# Side-chain replacements in an antibody Fv against a STAS/SEC14 domain-containing protein

The target is a STAS/SEC14 domain-containing protein from Pseudomonadales.

Target sequence: MIAQEGYIRVTATTDINRTIAAQMADETTRRLKAENLEAALIDVRSRRNVEFASQNYHFANADVPALSLRKTDRIAVLADPDDDSHDFIEIVMRNTGYNLRIFRDEEEALAWLKI

Starting Fv, with VH and VL each numbered sequentially: VH: QVQLQQSGAELVRAGSSVKMSCKASGYTLNSAPMNWVKQRPGQGLEWIGYIVPKHEYTSYNEKFKGKTTLTVDRSSSTAYMQLRSLTSEDAAVYFCARNGSRTERGGGLGMASWGQGTTLTVSS VL: DIQMTQTTSSLSASLGDRVTISCRASQDVQRDLNWYQQKPDGTVKLLIYYAFRLHSGVPSRFSGSGSGTDYSLTISNLEHEDIATYFCQQRFGPPYTFGGGTKLEIK

A model of the two together, with the target as the first chain:
Amino acid sequence: MIAQEGYIRVTATTDINRTIAAQMADETTRRLKAENLEAALIDVRSRRNVEFASQNYHFANADVPALSLRKTDRIAVLADPDDDSHDFIEIVMRNTGYNLRIFRDEEEALAWLKI
Amino acid sequence: QVQLQQSGAELVRAGSSVKMSCKASGYTLNSAPMNWVKQRPGQGLEWIGYIVPKHEYTSYNEKFKGKTTLTVDRSSSTAYMQLRSLTSEDAAVYFCARNGSRTERGGGLGMASWGQGTTLTVSS
Amino acid sequence: DIQMTQTTSSLSASLGDRVTISCRASQDVQRDLNWYQQKPDGTVKLLIYYAFRLHSGVPSRFSGSGSGTDYSLTISNLEHEDIATYFCQQRFGPPYTFGGGTKLEIK
């Protein structure tokens, strides 16, 4: 396990709906700014996205743009290998212009964050 | 492995519409985007858009909004593309192509499975 | 839109050669860059995704490299089956544009 400076880690402690996603996005944005960093690992292993697609769309198109998250910041989402419940967030966030990608392997996520 | 079978060649009059299909075998259509790609004779590839079957979410290249409609019937594992108001510029081969499995590390980003293409000819 | 440029539209090489096909993006695509092979019969296959990852079933003589705006596909030990047109595609942001293609012939 590589715990490496140069990125922040935000870990989900519950399944994720729009409210939780917005809280995590706000925390991520605040910490990236406070620590002057451009990379974050969002660990959602053992947690599912339980939100309707329309609400995930609004998260990406309304909630996140209301924050100061830079579109160039690298956001790695670490999910379980067989969990596709988070996939739609990646789709809508990328279509909104955010640099977010899903990984199933922590070492690969961390390697991408160090680009 | 995923196989995509596209509908046969079409000869259609200018001004009309056509709907072509892309049937998946080896899996049920799921959250992986099904892309559509245009290739005019002797030309390169143009990304038209995709549909996410689970959510019926579409993303279009702006060039093709208004020209195309992407739909899906998950019960038959079939994706569809409709082209409207056909002109000679629409004569091309059209491919469907599905993004790769999320079980590969970082692998869901490539269009891993391609159909054989549907040739569209437009007559005046 | 992100423009993808393959300046070499065609090239010829001999069996057993090593060739490199270049692709340049109009902006940094952060390795979100794929390579596809289109055979003369029109069939298309994914070769490389994420700039350097070999897709399942692709021979190891294919490799990808690059970062930022400059990317390359390398084919070592050319075989007859490598006669094809090779396209890069960026998937960093929509629309997910392709390069113009590089046609490879074996003399």

All structures and binding effects described here are inferred by computation, and none has been observed in an experiment.

## VH H55K/T103W

VH H55K/T103W is likely to be highly detrimental to binding, relative to the starting Fv, our first parent sequence. In the parent, VH H55 of CDR-H2 rests against target A53 and F88, both in helices, while VH T103 of CDR-H3 only grazes target P81. The variant cannot be placed on the target with confidence.

Lysine trades a flat ring for a flexible, charged chain beside nonpolar residues, and tryptophan adds considerable bulk to CDR-H3. Either could be responsible.

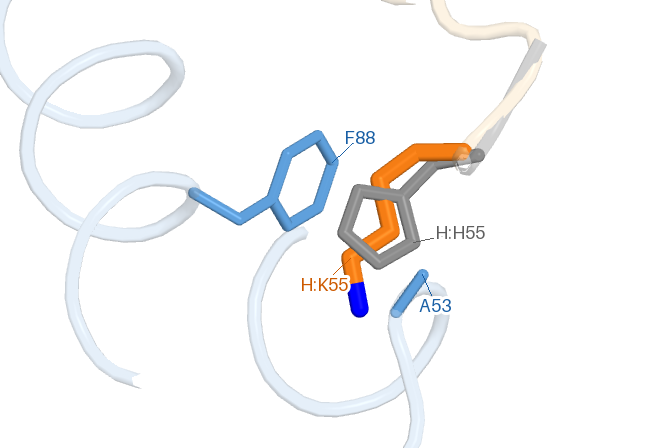
VH H55K beside target A53 and F88, with the old side chain in gray, the new one in orange and target residues in blue. Here and below, any dashes link polar atoms that lie close in one sampled model; the text follows the consensus of the predictions, so the two can differ.

## VL F92Y

Per the model, VL F92Y probably lowers affinity for the target. VL F92, in CDR-L3, lies against N99 in a target loop. Tyrosine keeps this contact and adds a hydrogen bond, involving backbone, with target R94.

The contacts do not explain the decline. The new hydroxyl may cost more to remove from water than it recovers at the interface. An extra hydrogen bond does not guarantee a better design, and phenylalanine stays.

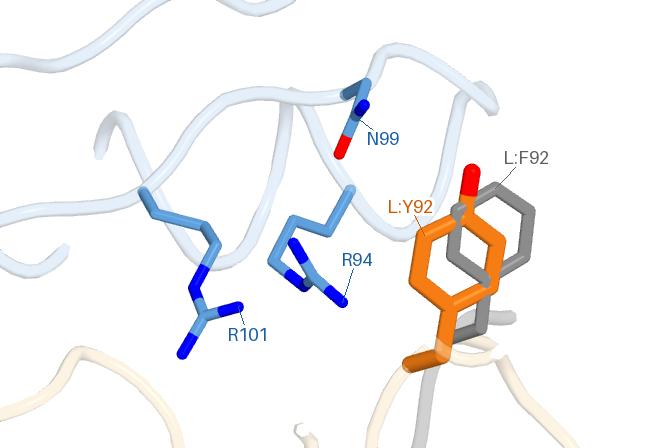
VL F92Y with target R94, N99 and R101.

## VL Q30L

With the parent sequence as the baseline, VL Q30L leaves predicted affinity about level. The glutamine, in CDR-L1, hydrogen-bonds to target N99. Leucine cannot do so and leans on target T72 instead. Elsewhere, VL R31 picks up a contact with target I115, and VL R53 settles against target E108 as VH R105 leaves it.

These gains and losses appear to cancel, suggesting that the bond to N99 is replaceable. The parent is unchanged.

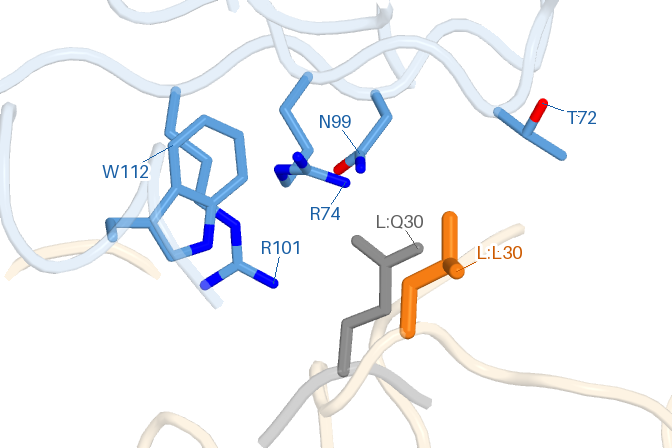
VL Q30L with target T72, R74 and N99 among the surrounding residues.

## VL D32Q/F92E

For VL D32Q/F92E, the computed consequence for complex formation is a loss. In the parent, VL D32 of CDR-L1 forms salt bridges with target R94, in a helix, and R101, in a strand, while VL F92 meets target N99. No reliable arrangement emerges for the variant.

Glutamine removes the charge that pairs with these arginines, and glutamate removes an aromatic surface. Supplying an acid at VL 92 does not rescue the design, though we cannot divide the loss between the replacements. Neither is kept.

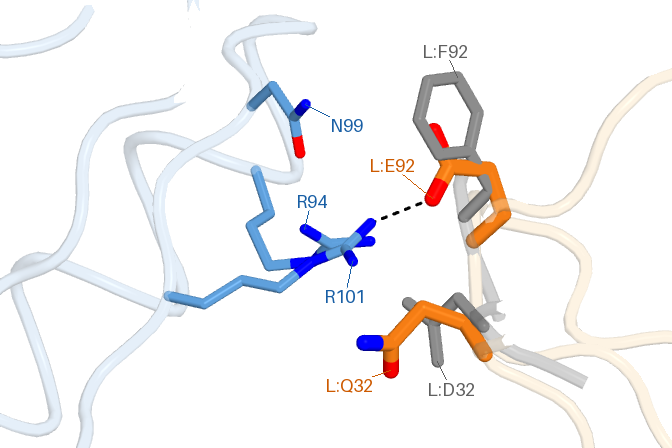
VL D32Q/F92E with target R94, N99 and R101.

## VH E104R/VL P94V

Under the VH E104R/VL P94V variant, interaction with the target is expected to be favoured. VH E104, in CDR-H3, has no persistent partner, whereas the arginine brushes target R104 and D105 in a loop. In CDR-L3, VL P94 sits against target N95, and valine touches it more lightly.

Such faint contacts do not account for the gain. The charge reversal may suit target D105, although target R104 is also close, or removing proline may let CDR-L3 relax. Both replacements enter the parent sequence, with the credit unassigned.

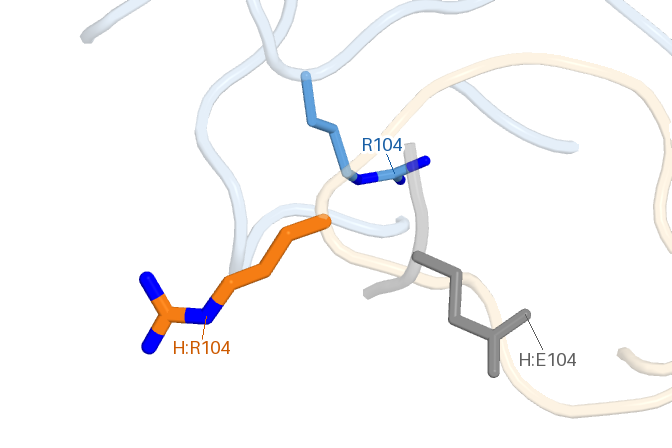
VH E104R near target R104.

## VH G106P/VL Q30R

VH G106P/VL Q30R is likely to be very damaging to binding, relative to the updated parent. VH G106 skims target I102, F103 and R104, where a strand runs into a loop, and VL Q30 hydrogen-bonds to target N99. The model finds no dependable complex for the variant.

Proline restricts the backbone and removes its amide hydrogen, which could disturb CDR-H3. Arginine at VL 30 brings positive charge near target R74. Both explanations are plausible, and both replacements are discarded.

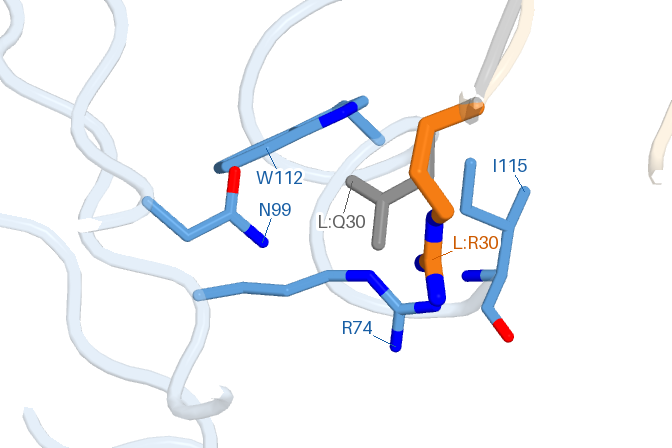
VL Q30R, with the variant laid onto the earlier design's pose, near target R74, N99, W112 and I115.

## VH H55F/VL Y50V

According to the model, VH H55F/VL Y50V probably reduces affinity. Phenylalanine at VH 55 preserves the histidine's contacts with target A53 and F88. In CDR-L2, VL Y50 lies against target R101, but valine has no lasting contact with the target.

An aromatic face is a good partner for arginine, and a short, branched side chain has much less reach. VL Y50V is therefore the likelier cause, although it is not tested alone. The parent stands.

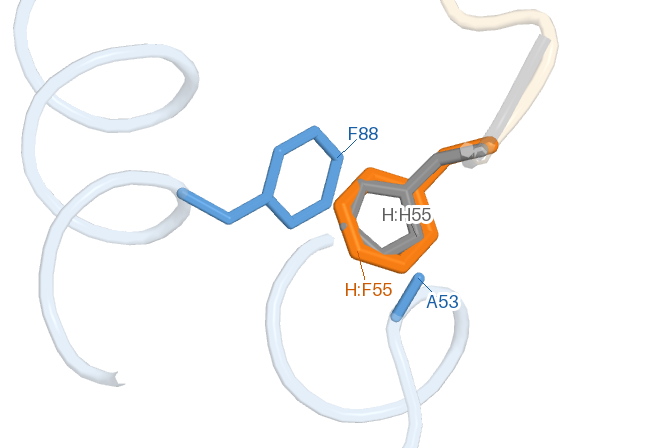
VH H55F beside target A53 and F88.

## VH T103D

Taking the parent sequence as the baseline, VH T103D raises predicted affinity. Threonine and aspartate alike make only glancing contact with target R104. The visible changes lie elsewhere in CDR-H3: VH R102 now rests against target I102, and VH G107 forms a backbone-to-backbone hydrogen bond with that same strand residue.

Aspartate may favour a loop shape that fits the strand, perhaps helped by attraction to target R104. A residue can thus matter while hardly meeting the target itself. VH D103 is carried forward.

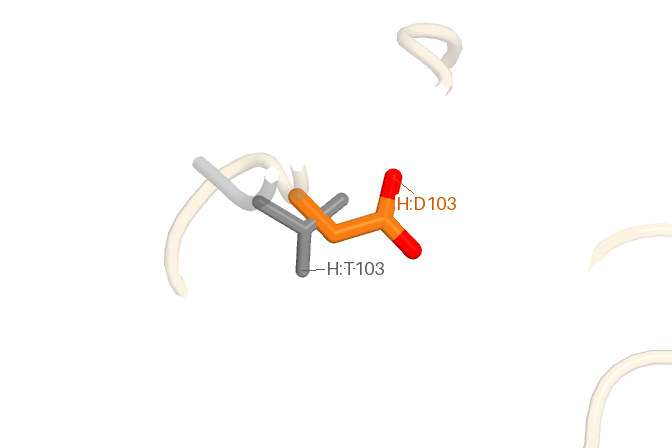
VH T103D, with no target residue close enough to be drawn.

## VL R91D

For VL R91D, the modelled consequence for complex formation is essentially no difference. VL R91, in CDR-L3, has a hydrogen bond involving backbone with target R94, which the aspartate only just reaches. VL V94 gains contact with target N95. Meanwhile, the bond from VH G107 to target I102 disappears, as does the packing of VL D32 against target R101 and of VL Y50 against target W112.

One might expect an acid near target R94 to help, but no salt bridge forms from this position. The parent keeps its arginine.

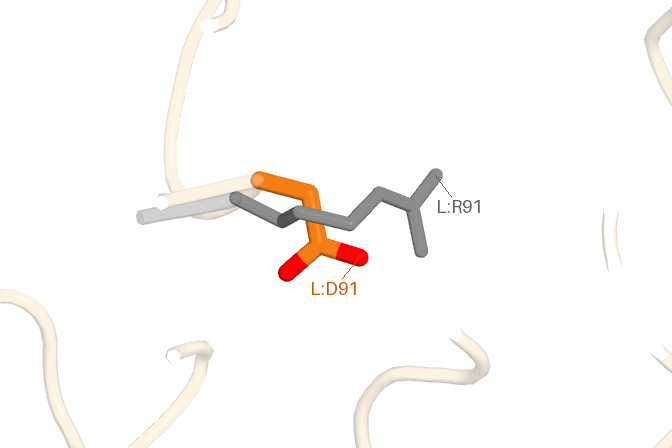
VL R91D, with no target residue near enough to appear.

## VH P53M/VL Q30Y

With VH P53M/VL Q30Y, interaction with the target is predicted to be favoured. Neither proline nor methionine at VH 53, in CDR-H2, engages the target consistently. VL Q30 lies against target R74 and hydrogen-bonds to target N99. Tyrosine gives up that bond and lays its side chain against both residues, while VL D32 loses some packing with target R101.

A broad ring plausibly suits the flat guanidinium and amide groups here better than glutamine or leucine does. An indirect contribution from VH M53 remains possible, and both replacements join the parent sequence.

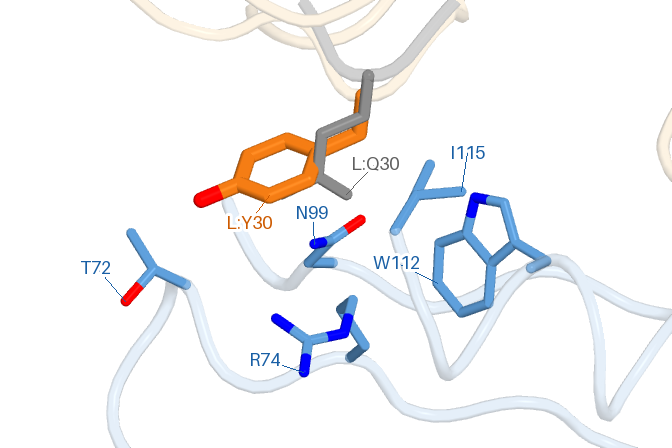
VL Q30Y with target T72, R74 and N99 among its neighbours.

## VH G110S/VL Y30Q

VH G110S/VL Y30Q is likely, relative to the new parent, to be detrimental to binding. VH 110, in CDR-H3, stays clear of the target with either residue. At VL 30, the tyrosine's packing with target R74 and N99 gives way to hydrogen bonds with N99 and the backbone of target T72.

CDR-H3 also rearranges its contacts. VH G106 gains a backbone hydrogen bond with target R101, VH L109 meets target R94 and R101, and VH R102 loses its backbone hydrogen bond with target R104. The result supports tyrosine at VL 30, but the accompanying serine prevents a clean test. The variant is set aside.

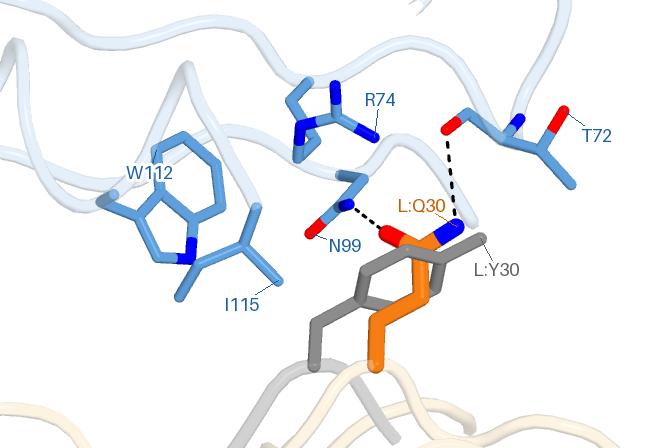
VL Y30Q with target T72, R74 and N99 among the residues shown.

## VH R102I/R104K

Per the model, VH R102I/R104K probably weakens binding. VH R102 forms salt bridges with D87 and E90 on a target helix. It also contacts target I102 and R104, with a backbone hydrogen bond to the latter despite their like charges. Isoleucine retains these I102 and R104 contacts and touches D87, but cannot form the salt bridges.

Lysine at VH 104 lies more firmly against target R104 than arginine did, and VH G106 gains a backbone hydrogen bond with target R101. Lost charge pairing is a reasonable, though unisolated, explanation for the decline. Both arginines stay.

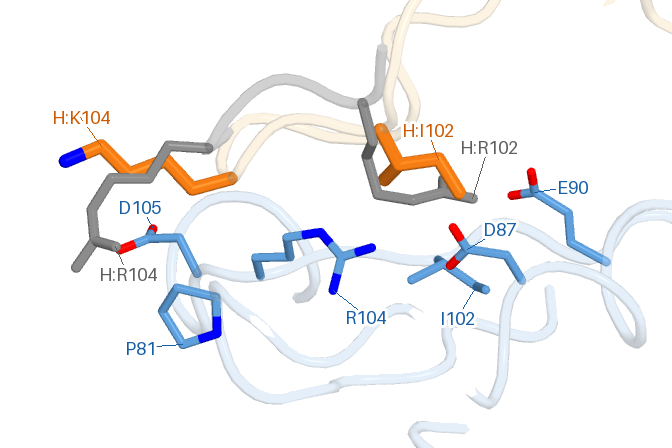
VH R102I/R104K with target D87, E90, I102, R104 and D105.

## VH Y57V

Against the parent baseline, VH Y57V sharply lowers predicted affinity. VH Y57, in CDR-H2, nestles among the target's helical residues Y57, F88, I91, V92 and N95, and hydrogen-bonds to N95. With valine, the model no longer settles on a convincing complex.

Here a single replacement isolates the effect. Valine is hydrophobic, but presumably too small to cover this patch, and it has no hydroxyl to offer N95. The tyrosine appears to be an anchor and is retained.

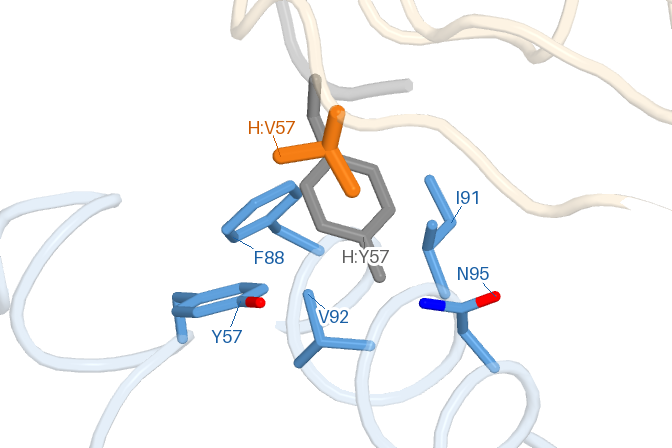
VH Y57V with target Y57, F88, I91, V92 and N95.

## VH R104D/VL D32Q

For VH R104D/VL D32Q, the predicted consequence for complex formation is a large loss. In the parent, VH R104 only brushes target R104 and D105, whereas VL D32 is salt-bridged to target R94 and R101. The variant's placement is too uncertain to read contacts from.

Both variants containing VL D32Q have lost a well-defined complex, which points to the aspartate's charge as important. Each also carries another replacement, so this remains an inference. The parent is unchanged.

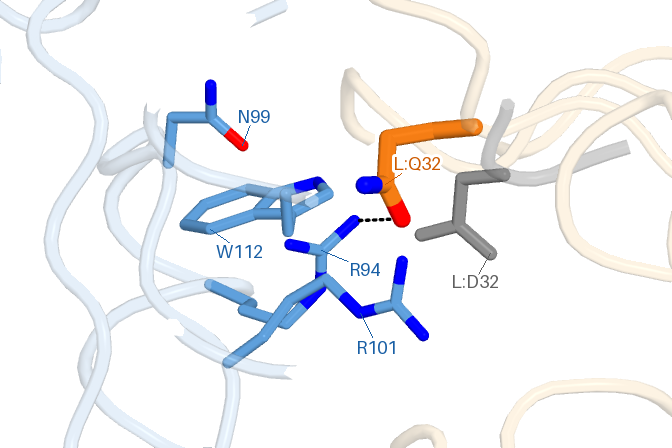
VL D32Q with target R94, N99, R101 and W112.

## VH R102L

Under the VH R102L variant, interaction with the target is expected to be disfavoured. The arginine's salt bridges with target D87 and E90 vanish, along with its contacts to target I102 and R104. Leucine finds no stable partner.

This replacement stands alone and agrees with the isoleucine variant. The site seems to prefer a long, positively charged side chain to a branched hydrocarbon, so VH R102 remains.

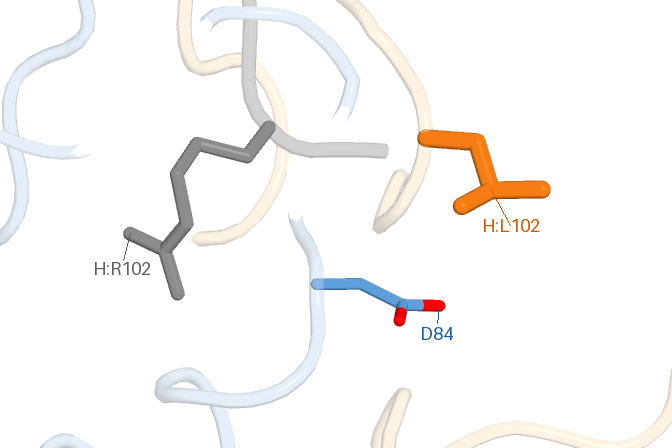
VH R102L, with the old binder laid onto the new pose, near target D84.

## VH R104D/VL Y50M

VH R104D/VL Y50M is likely to be roughly neutral for binding, relative to the parent sequence. Aspartate at VH 104 gives up the faint contacts with target R104 and D105. Methionine at VL 50 keeps the tyrosine's contact with target R101, which valine did not, but loses target W112.

VH R102 also loses its salt bridges with target D87 and E90 and its packing with target I102. The contacts do not explain why this costs so little, and they caution against treating those bridges as indispensable. Since VH R104D is tolerated here, VL D32Q becomes the stronger suspect in their earlier pairing. Neither new replacement is adopted.

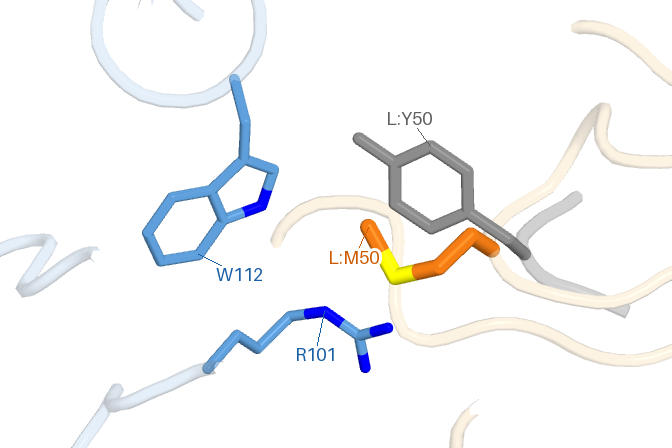
VL Y50M with target R101 and W112.

## VL R31Y

By the model's estimate, VL R31Y probably lowers affinity greatly. Arginine and tyrosine at this CDR-L1 position both lie against I115, the last residue of the target sequence shown.

The contacts do not explain so large a drop. The arginine's charge or flexibility may matter in a way they do not capture, and it is retained.

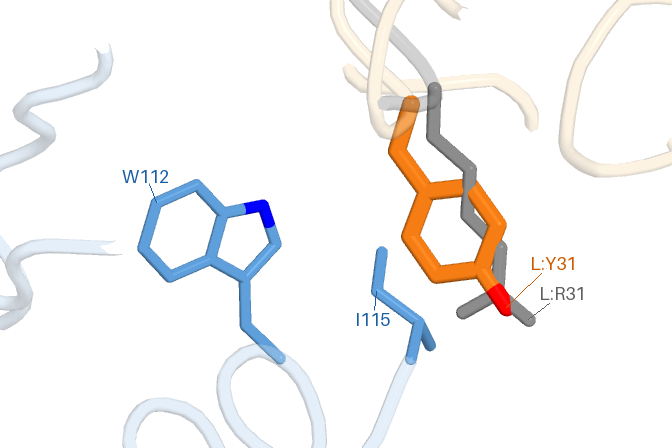
VL R31Y with target W112 and I115.

## The resulting Fv

The best design overall carries VH P53M/T103D/E104R and VL Q30Y/P94V. It is predicted to bind far better than the starting Fv, with a confidently modelled interface.

Final sequence: VH: QVQLQQSGAELVRAGSSVKMSCKASGYTLNSAPMNWVKQRPGQGLEWIGYIVMKHEYTSYNEKFKGKTTLTVDRSSSTAYMQLRSLTSEDAAVYFCARNGSRDRRGGGLGMASWGQGTTLTVSS VL: DIQMTQTTSSLSASLGDRVTISCRASQDVYRDLNWYQQKPDGTVKLLIYYAFRLHSGVPSRFSGSGSGTDYSLTISNLEHEDIATYFCQQRFGVPYTFGGGTKLEIK

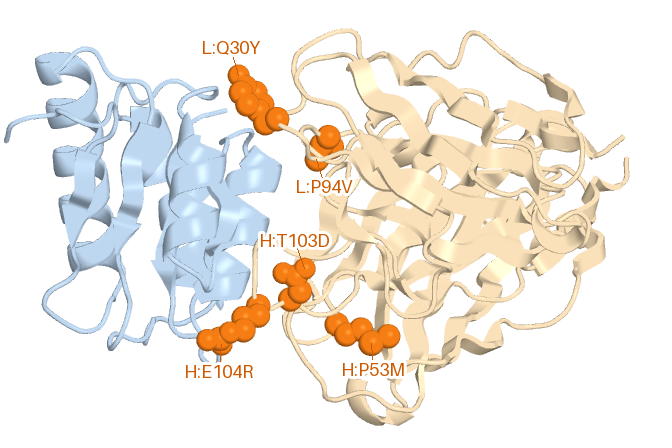
The whole final complex, with the target in pale blue, the binder in pale orange and side chains that differ from the start as orange spheres.

## What the predictions favour against this target

On the target's helical patch, the predictions favour a large aromatic at VH 57, where tyrosine covers target Y57, F88, I91 and V92 and hydrogen-bonds to N95. Around it, VH H55 meets target A53 and F88, and the unvaried VH P33, Y50 and V52 surround target I91.

The charged surface appears to want complementary partners: aspartate at VL 32 for target R94 and R101, and arginine at VH 102 near target D87 and E90. VL R53 pairs with target E108, though it is untested. Aspartate at VH 103 helps, probably by shaping CDR-H3.

Along the target's strands and loops, the favoured residues are tyrosine at VL 30 for target R74 and N99, phenylalanine at VL 92 for N99, and arginine at VL 31 beside I115. VL 50 seems to need enough reach to meet target R101, as tyrosine and methionine do.

The clearest replacements to avoid are VH Y57V, VH R102L, VL R31Y and VL F92Y, each predicted to weaken binding on its own. VL D32Q is strongly suspect. VH H55K, T103W and G106P, and VL Q30R, Y50V and F92E, also warrant caution, although each is seen only alongside another replacement.